User: An exposed aspartate sits in a loop of my target, the hydrogenase maturation protease from Eubacteriales. What does a minibinder need to suit the surface around it?

Target sequence: MKELIVIGIGNRLMMDDGIGVRVVEELKSKNTKADILYVVGETDVYYCLNQIEDALMVIIIDAVYLKKEPGSISIIPFDRASENYINPMSVHDCNLLGEMRGKNIKGVLIGIEPYEINYSTSLSEVLESRYIRISEDIGDIIEDFTKNKRASQD

Starting binder, 91 residues: GRLARQKAEVFKLHDILIGVRINAKLSPEFRKKIRDALDVIVEYVELVEKGDPADDARKEELYQEILKRYAALKEENPAVMKAQEEKAARQ

Predicted structure:
């Protein structure tokens, strides 16, 4: 059983909508911790659900438009994500969160602010120029999350 | 141009395949065929975006492979594919 599952969500043909997939692919390639499973979920809701069936904790990484600076990172607990979600670009999150309903799975959505959503396999130049910082910050968040899991809830 | 039209068609097929994949009752074998087709689409789009004329033959080869794989998916599961195509057409 994995203590933490980290899932990258997004459409890799839609520019910045693919950012969550790219970050998780990178973190997966660098991962040395046996208690963390990185899953490249893309938009495959049922594959993702099968991966998290026995997880203690789940982190979803996806592009989320919150009208912030491109590349900004927001940490949203699952119970508040369903209350506060308004952005159509989070359809992937809505499908997965909807299917997770009633499973009492704990975790957070890590949202990355996109600059542009358009037909492309590449990130926008803006997010590409900020990618290293985004990736490192998310890695730090995940590390902090694992260090704090035995402490009180945030 | 022809390349732009082909790229637009390929993105349409990609969106249809993504929509079909949500269906909980697909066999694992059929899901794999969808994933394999999506992988070919990604390779095609990457080459188109690179824009190197040296890749023109490969781009055409991948485009034809996409059409072939998509046709095979429609033959194997016509009801599921038709339903998603009709949904996509309504936009």
């Amino acid at each position: 059983m994995k203590e933490l599952i980290v899932i990258g969500i997004g459409n890799r043909l839609m520019m910045d909508d693919g950012i969550g997939v790219r970050v998780v692919e990178e973190l997966k390639s660098k991962n040395t911790k046996a208690d963390i499973l990185y899953v490249v979920g893309e938009t495959d809701v049922y594959y993702c659900l099968n991966q998290i069936e026995d997880a203690l904790m789940v982190i979803i990484i996806d592009a989320v438009y919150l009208k912030k600076e491109p590349g900004s990172i927001s940490i949203i607990p699952f119970d508040r994500a369903s209350e506060n979600y308004i952005n159509p670009m989070s359809v992937h999150d809505c499908n997965l969160l909807g299917e997770m309903r009633g499973k009492n799975i704990k975790g957070v959505l890590i949202g990355i602010e996109p600059y542009e959503i358009n037909y492309s396999t590449s990130l926008s130049e803006v997010l590409e120029s900020r990618y290293i910082r985004i990736s490192e910050d998310i890695g730090d968040i995940i590390e902090d999350f694992t260090k704090n899991k035995r402490a009180s809830q945030d | 141009g022809r390349l732009a039209r082909q790229k637009a068609e390929v993105f349409k097929l990609h969106d249809i395949l993504i929509g079909v994949r949500i269906n909980a009752k697909l066999s694992p074998e059929f899901r794999k065929k969808i994933r394999d087709a999506l992988d070919v689409i990604v390779e095609y789009v990457e080459l188109v975006e690179k824009g190197d004329p040296a890749d023109d033959a490969r781009k055409e080869e991948l485009y034809q492979e996409i059409l072939k794989r998509y046709a095979a998916l429609k033959e194997e599961n016509p009801a599921v594919m038709k339903a998603q195509e009709e949904k996509a057409a309504r936009q």

Reply: All structures and outcomes here come from computation, with nothing measured in a laboratory. In binder helix 1, R21 forms a salt bridge with that aspartate, target D44, while F11 and H14 lie against target L13, and F11 also meets Y119. Binder A24, in a loop, rests on target Y46. In helix 2, V42, V45, E46 and E49 cover target R12, L13, S120 and T121.

User: What does I41K do in binder helix 2?

Reply: The variant ranks far lower than the start. I41 only grazes target L13, yet with lysine the binder cannot be placed reliably. Contacts do not explain this, though a charge here may disturb the binder's own packing.

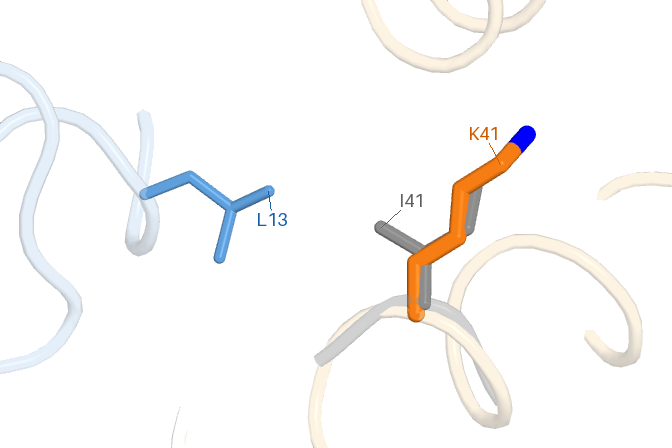
I41K near target L13, overlaid on the earlier pose, with the old side chain gray, the new one orange and target residues blue. Throughout, dashed lines are the polar contacts of just the one model drawn; the text follows the consensus of the predictions, so the two can differ.

User: And E49Y, further along that helix?

Reply: The modelled interface deteriorates sharply, leaving no dependable pose. Binder E49 lies against target S120 and hydrogen-bonds to T121, including its backbone. A bulky tyrosine probably cannot reproduce the carboxylate's fit against this loop.

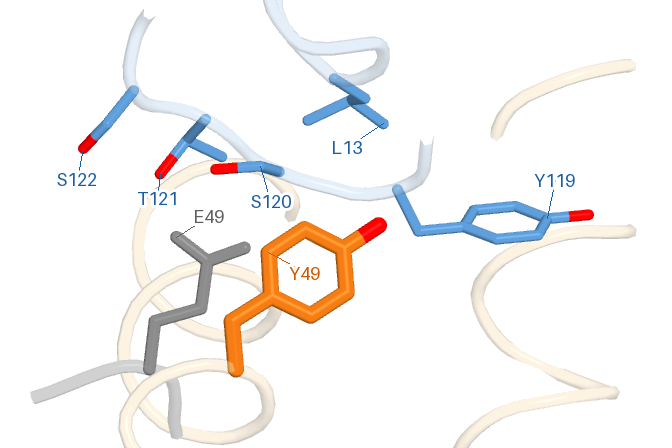
E49Y beside target L13 and Y119 through S122.

User: What about I22S in helix 1?

Reply: The ranking is essentially unchanged, so the start remains the best design so far. Binder I22 brushes target Y46 and N95, whereas serine brushes only Y46, and binder V42 loses contact with target L13. The isoleucine apparently contributes little.

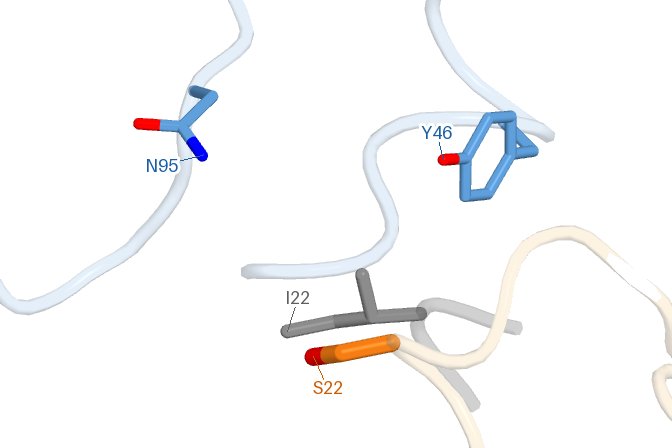
I22S with target Y46 and N95.

User: And I22K at the same position?

Reply: Predicted affinity increases, and K22 is carried forward. In place of isoleucine's glancing contacts, lysine lies against target D93 and forms a salt bridge with it. Its reach and positive charge, both missing in serine, plausibly account for the gain.

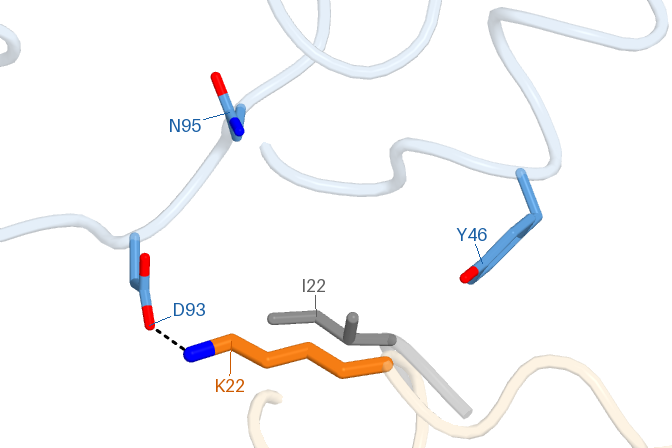
I22K with target Y46, D93 and N95.

User: On that background, what does R21Q do?

Reply: This variant ranks far higher and becomes the best design so far. Glutamine gives up arginine's salt bridge from helix 1 to target D44, but still touches D44, keeps the hydrogen bond to target T43 and now packs against T43 too.

Elsewhere, binder R31 gains a salt bridge to D44, binder I18 settles against T43, and binder H14 hydrogen-bonds to target N11, while binder R35 loses a hydrogen bond to the backbone of target V40. The shorter side chain may let its neighbours fit better around the loop.

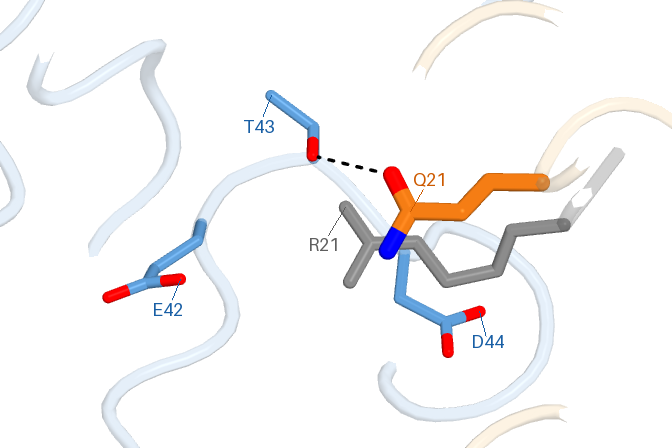
R21Q with target E42, T43 and D44.

User: How does R35E fare in helix 2?

Reply: Computed binding goes down steeply. Binder R35 lies against target D44 and Y47 and pairs with D44's charge, whereas glutamate holds no lasting contact. The salt bridge from binder D39 to target R12 also disappears, as does Q21's packing on target T43. The acidic loop probably repels the new negative charge.

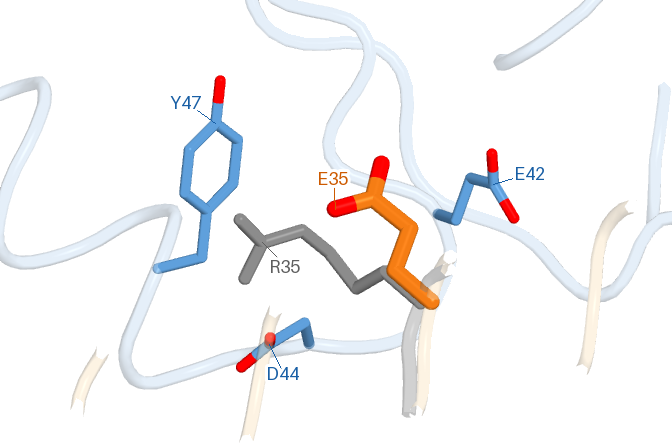
R35E with target E42, D44 and Y47.

User: What if F11I in helix 1 comes together with A24V in the loop?

Reply: The pair ranks about level with the best design so far and is not kept. Isoleucine retains phenylalanine's contact with target Y119 but loses L13, valine sits on target Y46 as alanine does, and binder D15 gains packing against Y119. Each substitution could be neutral, or their effects could cancel.

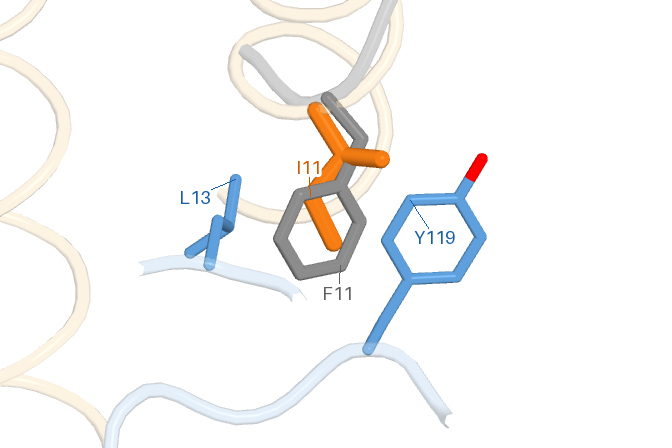
F11I with target L13 and Y119.

User: What happens with E49D?

Reply: It ranks worse. Binder E49 hydrogen-bonds to target S120 and T121, including the T121 backbone, while aspartate scarcely reaches either. Binder D15 also loses its hydrogen bond to target Y119. Since the charge is the same, glutamate's extra length seems to matter.

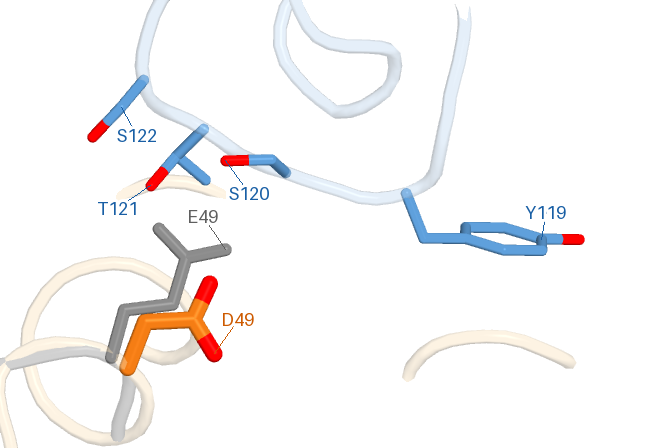
E49D beside target Y119, S120, T121 and S122.

User: And H14G in helix 1 with I41M in helix 2?

Reply: The modelled interface improves, and both substitutions join K22 and Q21. Glycine loses histidine's hydrogen bond to target N11 and most of its contact with L13, while methionine skims L13 just as isoleucine does. Binder F11, D15 and V42 gain packing on target S120, Y119 and L13 respectively, although binder V45 leaves L13. Removing histidine's bulk might let the helices settle differently, but neither substitution can be credited alone.

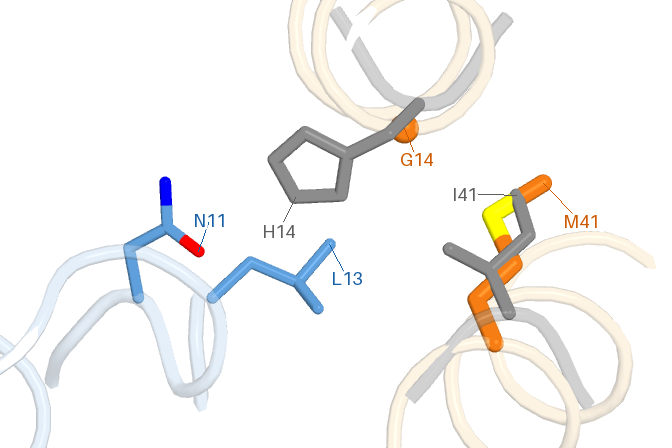
H14G and I41M with target N11 and L13.

User: What does D39V do in helix 2?

Reply: Predicted affinity decreases. Binder D39 forms a salt bridge with target R12, while sitting near the like charge of target E42. Valine makes no persistent contact, so the lost attraction appears to outweigh any relief from repulsion.

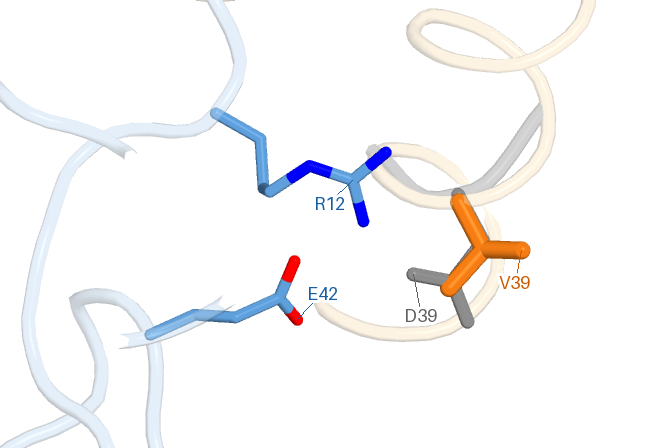
D39V with target R12 and E42.

User: How about R35V and E49V together?

Reply: This variant ranks lower, and the binder shifts on the target. V35 loses arginine's hold on target D44 and Y47 and merely brushes R12 and E42, while V49 loses the hydrogen bonds to target S120 and T121. New contacts appear, including a hydrogen bond from binder Q21 to target E42, but binder A24 and R31 come away from target Y46. Short, nonpolar valines presumably cannot replace these polar interactions, though their separate costs are unknown.

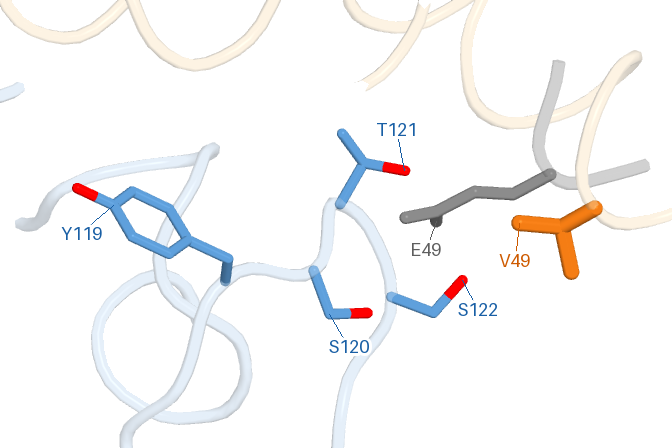
E49V beside target Y119, S120, T121 and S122.

User: What about Y44H in binder helix 2?

Reply: Computed binding holds about steady, so Y44 stays. Neither side chain keeps in touch with the target. Target R12 trades its salt bridge with binder D39 for one with binder E46, perhaps an even exchange.

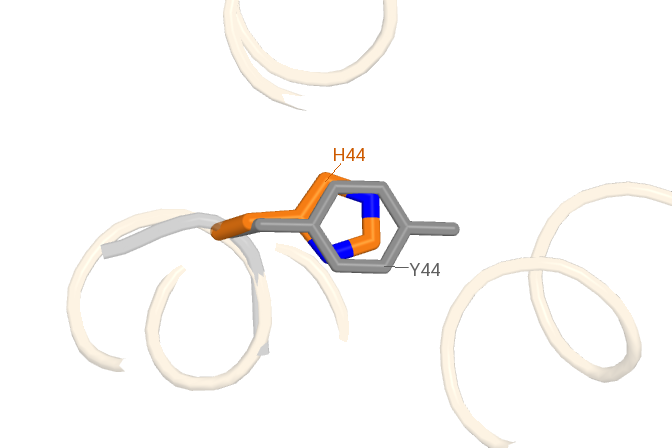
Y44H, with no target residue close enough to draw.

User: And F11L on its own?

Reply: With leucine, the design ranks worse. It still meets target L13 and Y119 but lacks phenylalanine's contact with S120. Binder V45 regains target L13, and Q21 loses packing on target T43. The ring may span this patch better, although the earlier variant containing F11I holds level, on a background where F11 does not pack against S120.

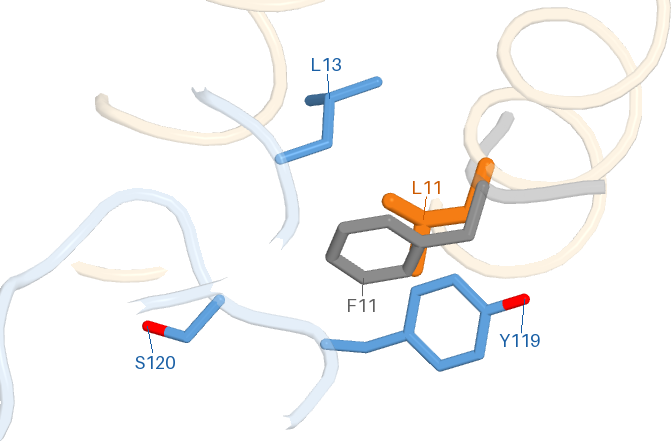
F11L with target L13, Y119 and S120.

User: What comes of V45M in helix 2?

Reply: Predicted affinity decreases greatly. Both side chains rest on target T121, while binder E49 gains packing there and binder F11 loses target S120. These small changes hardly explain so large a drop, though the longer methionine may crowd the loop.

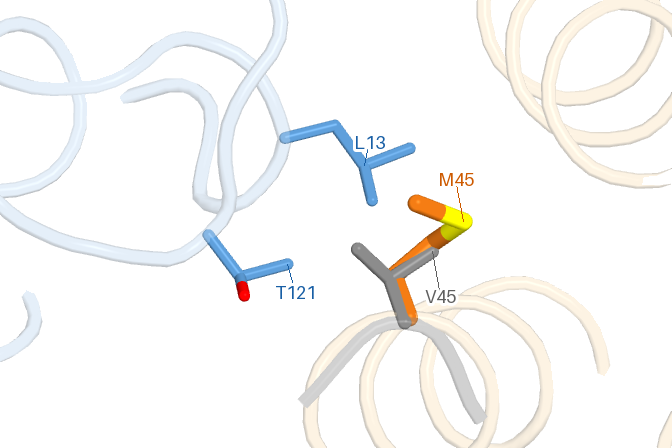
V45M with target L13 and T121.

User: And F11W with K22M, both in helix 1?

Reply: The modelled interface deteriorates severely. Tryptophan keeps target Y119 and S120 but exchanges packing on L13 for a hydrogen bond to its backbone, and binder D15 loses its hold on Y119. Binder K22 by now only grazes target Y46, V91 and D93, and methionine is similarly loose against T43, Y46, V91 and N95. An oversized ring, the lost charge near D93, or both could be responsible.

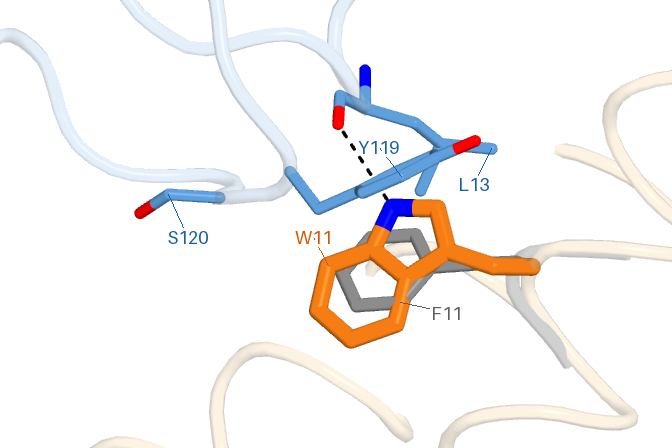
F11W with target L13, Y119 and S120.

User: Which design is best overall?

Reply: The one carrying H14G, R21Q, I22K and I41M, which ranks far higher than the start and has a confidently predicted interface.

Its sequence: GRLARQKAEVFKLGDILIGVQKNAKLSPEFRKKIRDALDVMVEYVELVEKGDPADDARKEELYQEILKRYAALKEENPAVMKAQEEKAARQ

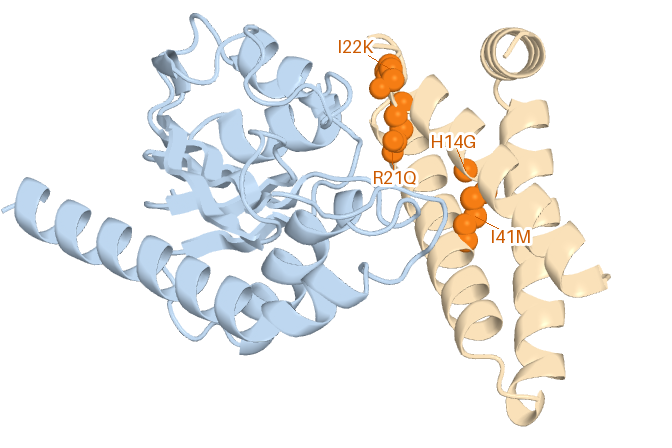
The final complex, with the target pale blue, the binder pale orange and side chains that differ from the start as orange spheres.

User: So what does this target want from a binder?

Reply: Around target T43, D44, Y46 and Y47, the predictions favor a neutral hydrogen-bonding glutamine at binder position 21, hydrophobic packing from I18 and A24, and arginines at 31 and 35 to pair with D44. They also favor an acidic binder residue at 39 for target R12, and lysine at 22, although its salt bridge to target D93 does not persist.

At target L13 and the loop from Y119 to T121, they favor binder F11 and compact V42 and V45 for packing, with D15 and the long carboxylate of E49 supplying hydrogen bonds. Binder G14 and M41 are supported only as a pair.

On the binder, the predictions argue against a negative charge at 35, valine at 39, lysine at 41, methionine at 45, leucine at 11, and a shorter or aromatic side chain at 49.